# Substitutions in a minibinder against an ascorbate-specific PTS EIIA component

The starting design was a helical minibinder of 63 residues that laid its first and fourth helices against the ascorbate-specific PTS system EIIA component of Anaerococcus. All the structures and outcomes described here were computed, and none was measured.

Target sequence: MENVFTNENVKISDDILSWKEAINLSAKPLLDHDYIGKDYLDAIYHNIDEFGPYIDFGFELAVPHARPEFGVKKTGVSLLKLNNSINLMNDSNHPIKIIITFCSVDNTSHIDILKKISEIFGDQNKLIRIKNANSVDEILNIINK

Starting binder: MKEIFEFLDFLKEKYPELSEDVEKIKKMDKEDAREYVMKLAEKYPKSTMVYNLLQEVIWALYP

Co-folded model of the target and the binder:
Amino acid sequence: MENVFTNENVKISDDILSWKEAINLSAKPLLDHDYIGKDYLDAIYHNIDEFGPYIDFGFELAVPHARPEFGVKKTGVSLLKLNNSINLMNDSNHPIKIIITFCSVDNTSHIDILKKISEIFGDQNKLIRIKNANSVDEILNIINK
Amino acid sequence: MKEIFEFLDFLKEKYPELSEDVEKIKKMDKEDAREYVMKLAEKYPKSTMVYNLLQEVIWALYP
Repeated sequence: MENVFTNENVKISDDILSWKEAINLSAKPLLDHDYIGKDYLDAIYHNIDEFGPYIDFGFELAVPHARPEFGVKKTGVSLLKLNNSINLMNDSNHPIKIIITFCSVDNTSHIDILKKISEIFGDQNKLIRIKNANSVDEILNIINK
Repeated sequence: MKEIFEFLDFLKEKYPELSEDVEKIKKMDKEDAREYVMKLAEKYPKSTMVYNLLQEVIWALYP
């Protein structure tokens, strides 16, 4: 099984963030390493404006993503665990503590990433353990084992 | 339609209650499948994993 989450793309934040700051921060590794351009983030926010908080997967997990044609250069993923949770769209019905931003270059890689996310983070026991983790190494051990 | 069959099989495995629905979807053209999945997703609360995975099927079937 390929390990898509590494110490290069998993981060913890202790900052108190707005919901947009949190999404921007979770996407920063992908932007900094040229996986995506600014248009991809714009597409995510446009989709939220149009369709509502579609990125809320429940259990305090958000998965920001958009279609490949919005400036994706490489398939990738980034995980940000928030020690200070946020509310998507300032709506307390959408609390978030884990943000997994992903991008894909085509539909095949899009589906593959979604399968991996759902296998790992569809497990509520793993989600609870990740939310309580104190280090990136601890998060990686939960995800990869 | 065949491009999403692996994902549909994954959904069937993860959510056995969707088995009949997945098999019906595989037999439909894209437009009928999209409409069927849209109705199916409405049966679930919006902030759940299953709802969002069904939304991804809908997006994959978008022309």

From the binder's first helix, Phe7, Phe10 and Lys14 rested along a target helix bearing Ile111, Lys115, Ser118 and Glu119. On its fourth helix, Met49 made a backbone-to-backbone hydrogen bond with the target's Phe57 and lay between that loop residue and Ser118, which Leu53 also touched. Further along, the binder's Glu56 hydrogen-bonded to the target's His65 and His110, and its Trp59 leaned on the target's Tyr54.

## Step 1: N52R

By the model's reckoning, the N52R variant was a stronger binder than the starting design. Asn52, on the binder's fourth helix, had hydrogen-bonded to the backbone of the target's Asp56 and touched Phe57. Arginine bonded to the backbone of Tyr54 instead and lay against both aromatic residues. A long side chain with a hydrogen-donating tip plausibly suits a loop that offers both rings and backbone carbonyls. N52R was carried forward.

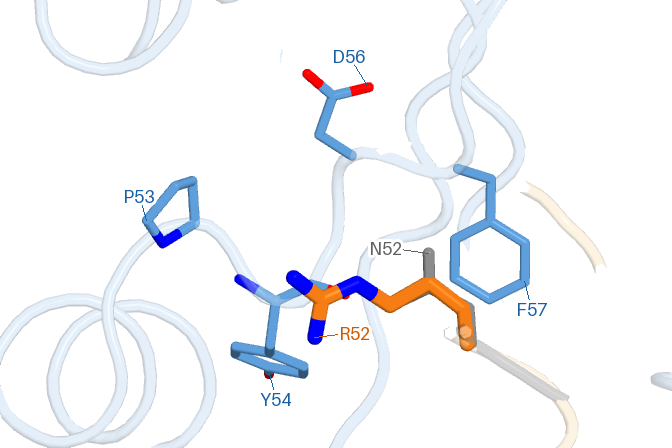
N52R beside target Pro53, Tyr54, Asp56 and Phe57, with the old side chain gray, the new one orange and the target's residues blue. In every panel, a dashed line is a polar contact in that particular model; the text counts only contacts that most of the models share.

## Step 2: F10H/A60L

Carrying F10H/A60L, the modelled complex appeared more stable than the best design so far. In the first helix, His10 kept phenylalanine's contacts with the target's Lys115 and Glu119 and added a hydrogen bond to Ser118. In the fourth, Leu60 reached the target's Asn107 and Ile111, where alanine had made no lasting contact. Either a polar ring on a polar patch or the added hydrophobic packing could explain the gain. Both substitutions were kept.

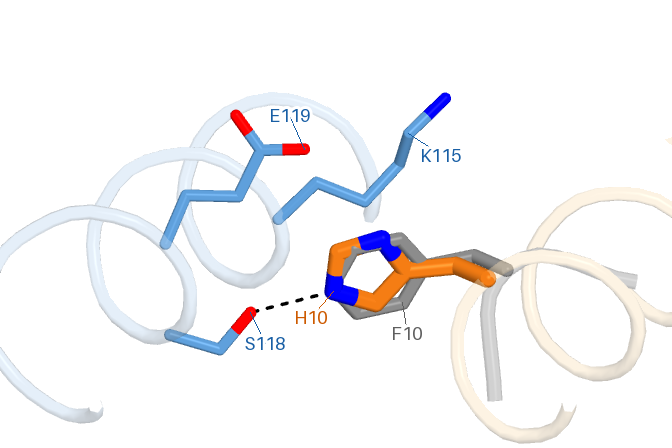
F10H with target Lys115, Ser118 and Glu119.

## Step 3: S47P

Once S47P was introduced, the predicted interaction weakened. Ser47, in the loop before the binder's fourth helix, was by now hydrogen-bonded to the target's Asp56. Proline, which has no hydrogen to donate and restricts the backbone, merely rested against Asp56 and Gly58. The lost bond may have contributed, as may the stiffer loop. Serine stayed.

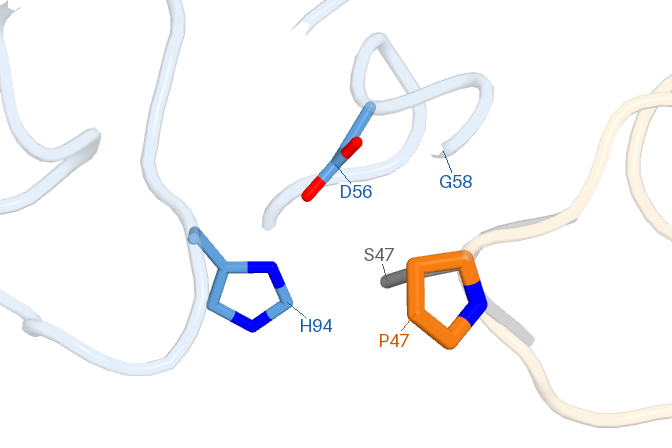
S47P with target Asp56, Gly58 and His94.

## Step 4: E56D

Predicted binding after E56D was tentatively reduced. The binder's Glu56 had bonded to the target's His65 and His110 while packing against His65 and Leu114. Aspartate kept the charge and both hydrogen bonds but, being one methylene shorter, lost the packing on His65. This suggested that the fit of the side chain mattered as well as its bonds, and glutamate was retained.

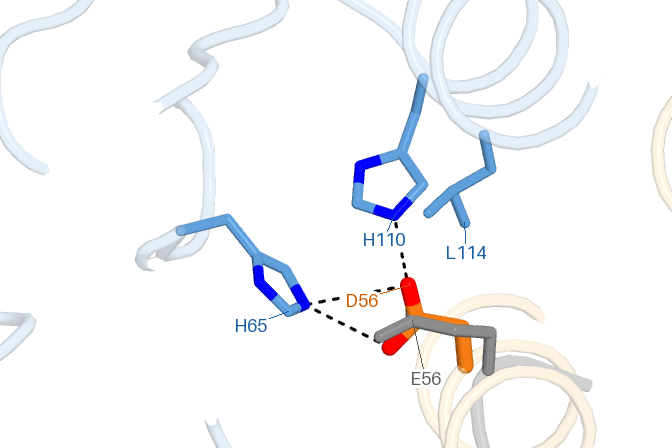
E56D with target His65, His110 and Leu114.

## Step 5: I4W/R52M/L60N

With I4W/R52M/L60N, the complex was expected to form less readily. Trp4, in the binder's first helix, settled against the target's Ile111, which isoleucine had only grazed. Met52, however, covered the target's Tyr54 and Phe57 without arginine's backbone bond, and the polar Asn60 gave up leucine's packing on Asn107 and Ile111. The binder's Ser47 also lost its bond to the target's Asp56. These losses probably outweighed the new contact, and the set was dropped.

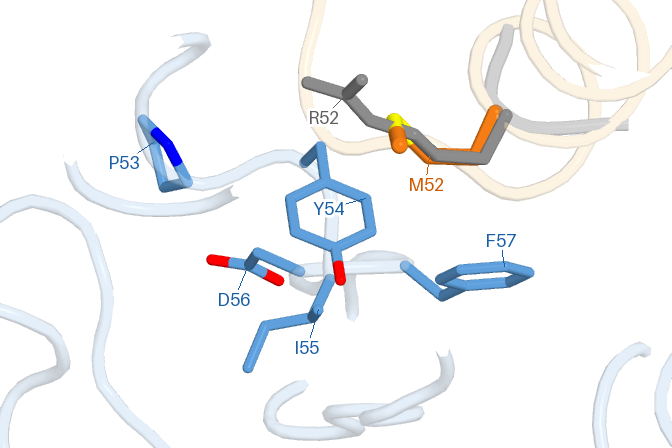
R52M beside the target stretch from Pro53 to Phe57.

## Step 6: T48S

T48S was predicted to be an affinity-neutral change. The binder's Thr48, in the loop next to Ser47, only brushed the target's Asp56, Phe57 and Gly58, and serine did the same. The threonine methyl seemed to contribute little, and the best design so far stood.

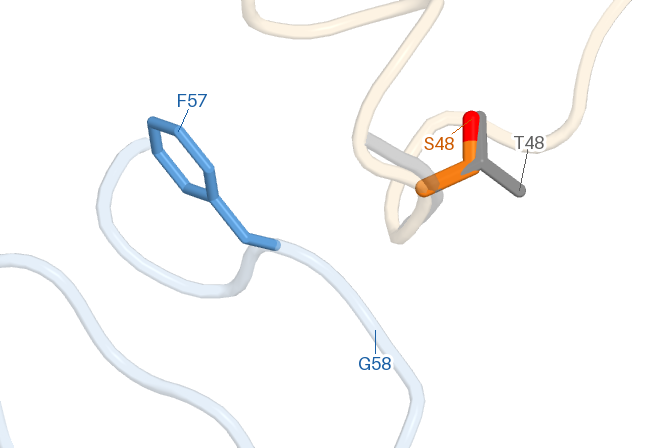
T48S with target Phe57 and Gly58.

## Step 7: I4M/K46Q/S47G

The model judged I4M/K46Q/S47G a weaker binder than the best design so far. Met4 was as marginal against the target's Ile111 as isoleucine had been. In the binder's loop, Gln46 lost lysine's faint contact with the target's Asp56, and Gly47 traded serine's bond to Asp56 for a backbone bond with Gly58. Removing a positive charge and a hydroxyl near that aspartate, or loosening the loop, could have been costly. None of the three was kept.

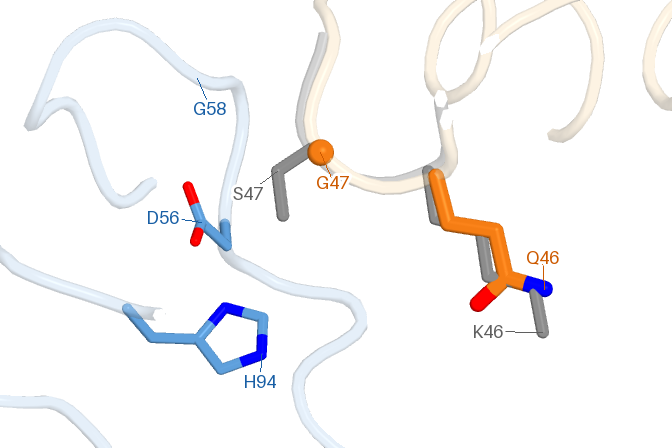
S47G and K46Q with target Asp56, Gly58 and His94.

## Step 8: H10F/R52Q/L60A

With H10F/R52Q/L60A, the computed complex appeared less stable. Phe10 could not hydrogen-bond to the target's Ser118, Gln52 touched Tyr54 and Phe57 without bonding to the backbone, and Ala60 scarcely reached Ile111. The binder's Glu56 also lost its packing on the target's His65. With so much removed at once, no single loss could be blamed, and the variant was set aside.

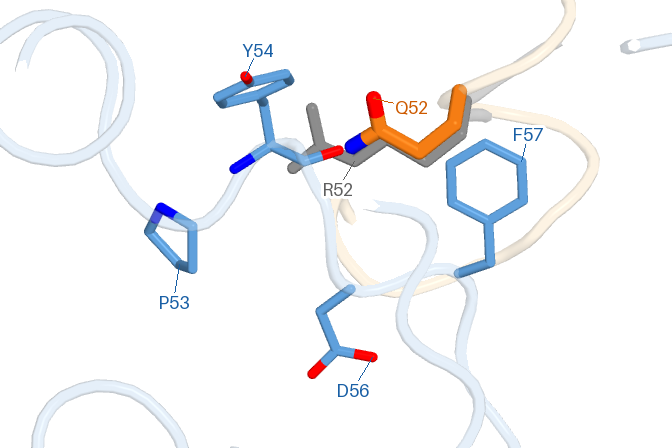
R52Q with target Pro53, Tyr54, Asp56 and Phe57.

## Step 9: S47P/T48S

After S47P/T48S was introduced, the predicted interaction persisted essentially unaltered. Pro47 again replaced the hydrogen bond to the target's Asp56 with simple packing, and Ser48 remained peripheral. Since proline alone had fared worse, the neighbouring serine may have helped the loop accommodate it, though the contacts did not show how. The bond to Asp56 was apparently dispensable in this setting. The pair was not adopted.

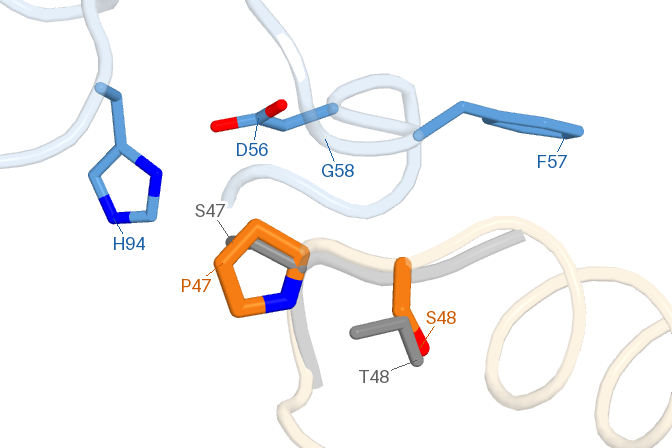
S47P and T48S with target Asp56, Phe57, Gly58 and His94.

## Step 10: H10Y/T48V/W59E

Binding after H10Y/T48V/W59E was greatly reduced, in the prediction at least. Tyr10 kept the bond to the target's Ser118 but lost contact with Glu119. Val48 pressed on the target's Phe57 and Gly58, while the binder's Ser47 lost its bond to Asp56. Glu59 hardly touched the target's Arg67, against which tryptophan had packed, so opposite charges produced no salt bridge. Losing the broad indole and disturbing the loop were both plausible causes. All three were discarded.

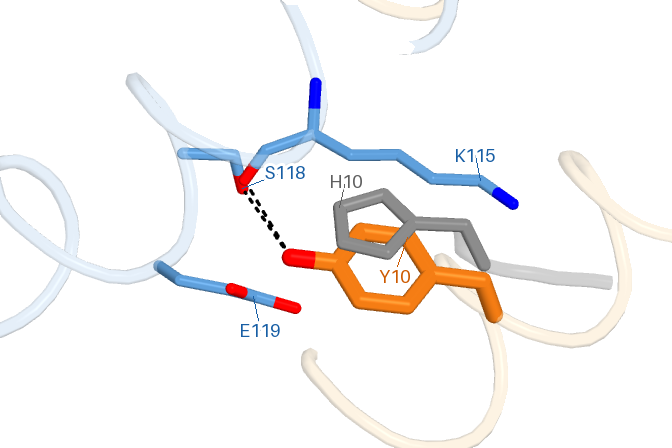
H10Y with target Lys115, Ser118 and Glu119.

## Step 11: T48F

With T48F alone, the complex was expected to form far less readily. Phenylalanine packed against the target's Asp56 and Gly58, making more contact than threonine had, while the binder's Ser47 lost its bond to Asp56. That loss had been tolerated in step 9, so I would suspect the ring itself, which may have crowded the two loops and put a hydrophobic group against a carboxylate. Threonine stayed.

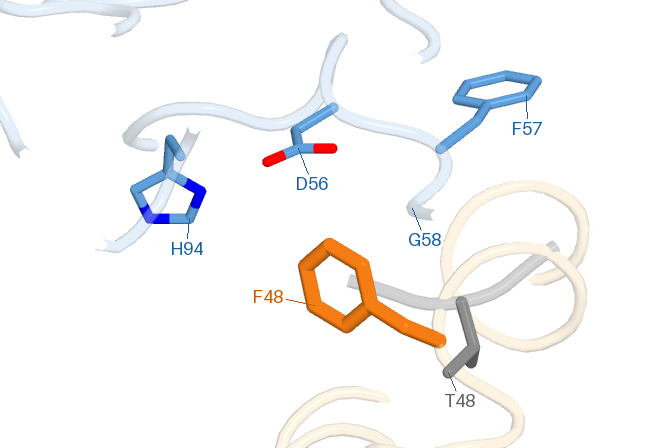
T48F with target Asp56, Phe57, Gly58 and His94.

## Step 12: H10F/R52N

H10F/R52N was computed to be an affinity-reducing change. Both binder positions returned to their starting residues and contacts: Phe10 lacked the bond to the target's Ser118, and Asn52 bonded to the backbone of Asp56 without reaching Tyr54. Leu60 was still present, so it could not by itself supply what histidine and arginine had added together. The reversions were not kept.

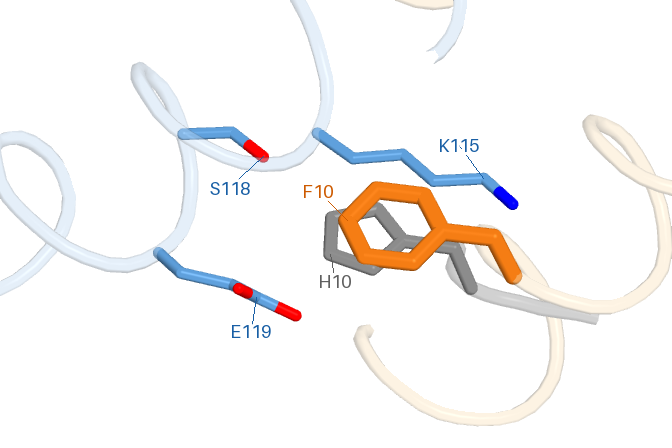
H10F with target Lys115, Ser118 and Glu119.

## Step 13: E6D/H10D/P63D

The E6D/H10D/P63D variant came out of the model as a weaker binder. Glu6, in the binder's first helix, had formed a salt bridge with the target's Lys115, which the shorter aspartate barely reached. Asp10 touched Lys115 but lost Ser118 and Glu119, whose charge might have repelled it. At the binder's C-terminus, Asp63 gained a hydrogen bond to the target's Asn107, apparently too little to compensate. The set was dropped.

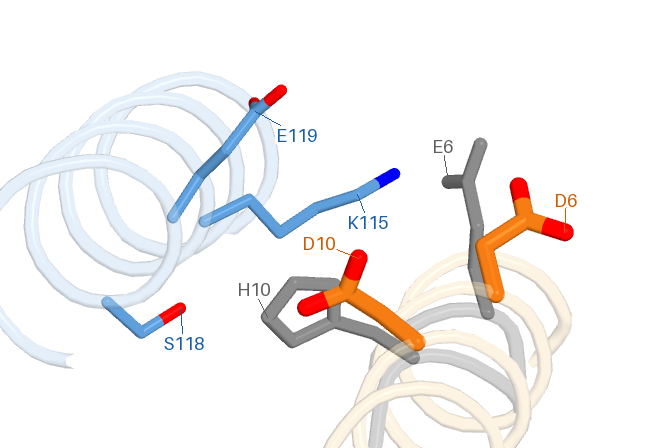
H10D and E6D with target Lys115, Ser118 and Glu119.

## Step 14: K14M/V37I/A41M

Carrying K14M/V37I/A41M, the predicted complex appeared more stable than the best design so far. Met14 still packed on the target's Ser118 but gave up lysine's bond to that residue's backbone and its contact with Gly122. Positions 37 and 41, in the binder's third helix, had no steady contact with the target before or after.

The contacts at these sites therefore did not explain the gain. Elsewhere, the binder's Met49 reached the target's Phe121 and its Arg52 added backbone bonds to Pro53 and Asp56, although its Trp59 left Arg67. Larger hydrophobic side chains may have adjusted the binder's internal packing, but none was tested alone. All three were carried forward.

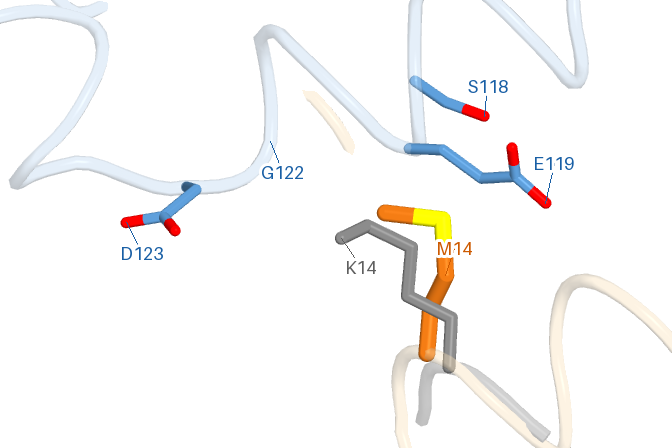
K14M with target Ser118, Glu119, Gly122 and Asp123.

## Step 15: E56K

Once E56K was introduced, the modelled interaction weakened. Lysine still hydrogen-bonded to the target's His65 and His110 and touched Leu114, but it packed on His110 in place of His65. The binder's Met49 also lost the target's Phe121. Charge reversal may have mattered, yet aspartate had fallen short too, and both replacements had lost the packing on His65. Glutamate remained.

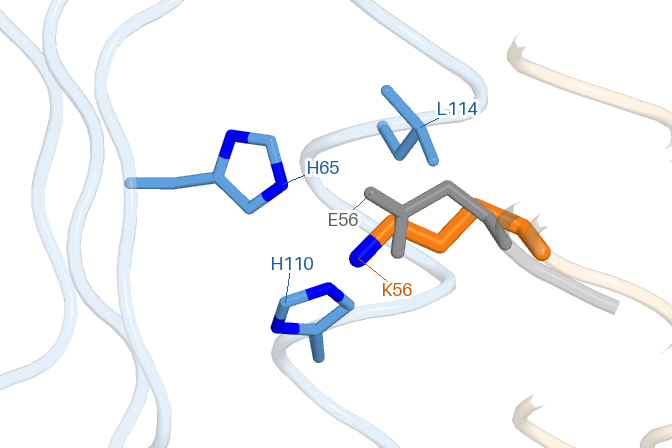
E56K with target His65, His110 and Leu114.

## Step 16: T48S

Predicted binding after T48S, now made in the newer design, was tentatively unchanged. Serine skimmed the target's Phe57 and Gly58 as threonine had, with a faint touch on Asp56 too. Either small hydroxyl side chain seemed to fit, and the design was left as it was.

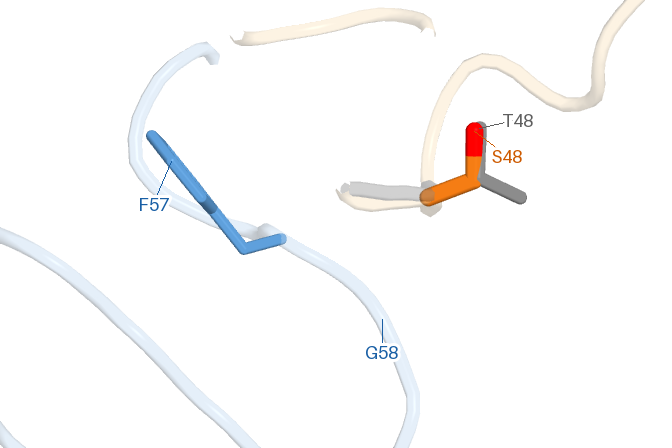
T48S with target Phe57 and Gly58.

## Step 17: S47P/T48S

With S47P/T48S, the complex was expected to form about as readily as before. Pro47 lay against the target's Asp56 without serine's hydrogen bond, Ser48 made only glancing contact, and the binder's Met49 picked up the target's Gly122. As in step 9, proline was tolerated beside serine, but the pair was not taken up.

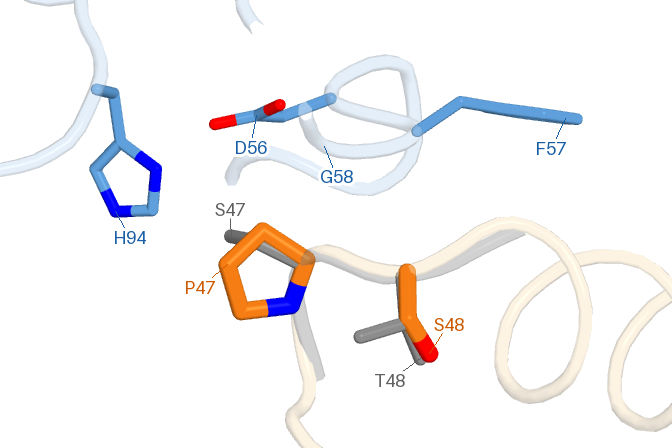
S47P and T48S with target Asp56, Phe57, Gly58 and His94.

## Step 18: R34A/T48S

R34A/T48S was an affinity-neutral change in the model. Neither arginine nor alanine at position 34, in the binder's third helix, made lasting contact with the target, and Ser48 stayed at the fringe of the target's Asp56, Phe57 and Gly58. Since T48S alone had been neutral, Arg34 probably contributed little. Neither substitution was kept.

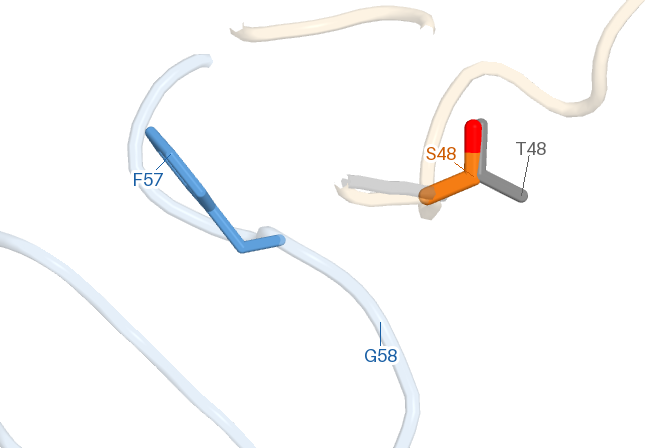
T48S with target Phe57 and Gly58.

## The final design and what the target wants

The best design was the one from step 14, differing from the start by F10H/K14M/V37I/A41M/N52R/A60L. It was predicted to bind far better than the starting design, and its interface was modelled with confidence.

Final binder: MKEIFEFLDHLKEMYPELSEDVEKIKKMDKEDAREYIMKLMEKYPKSTMVYRLLQEVIWLLYP

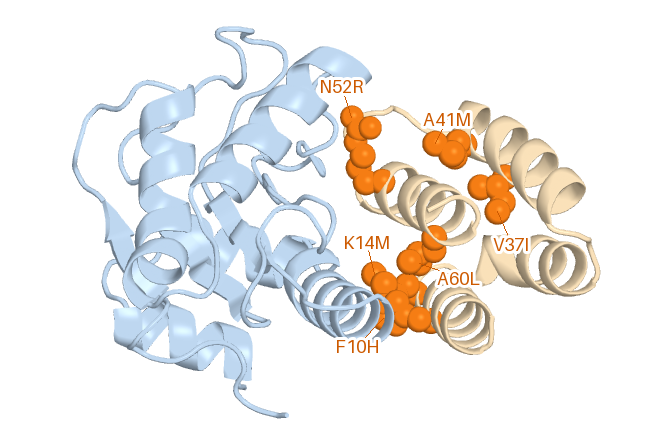
The whole final complex, with the target pale blue, the binder pale orange and the side chains that differ from the start as orange spheres.

The predictions favored two anchors on the binder's fourth helix, both supported by single substitutions. Position 52 did best as arginine, long enough to cover the target's Tyr54 and Phe57 while donating hydrogen bonds to that loop's backbone. Position 56 did best as glutamate, bridging the target's His65 and His110 and packing against His65 and Leu114.

Hydrophobic binder residues surrounded these anchors: Met49 on the target's Phe57 and Phe121, Trp59 on Phe51 and Tyr54, Leu60 on Asn107 and Ile111, and Phe7 on Ile111, Leu114 and Lys115. Histidine at binder position 10 suited the target's polar Lys115, Ser118 and Glu119, and Met14, Ile37 and Met41 were favored as a group. Support for these choices was less direct, since Phe7 and Met49 were never varied and the others changed only in combinations.

The predictions argued most clearly against a bulky ring at binder position 48, where threonine or serine sufficed, and against aspartate or lysine at 56. Proline at 47 was tolerated only alongside Ser48. Variants that removed Arg52, His10, Trp59 or Leu60 all fared worse, though always with other substitutions present.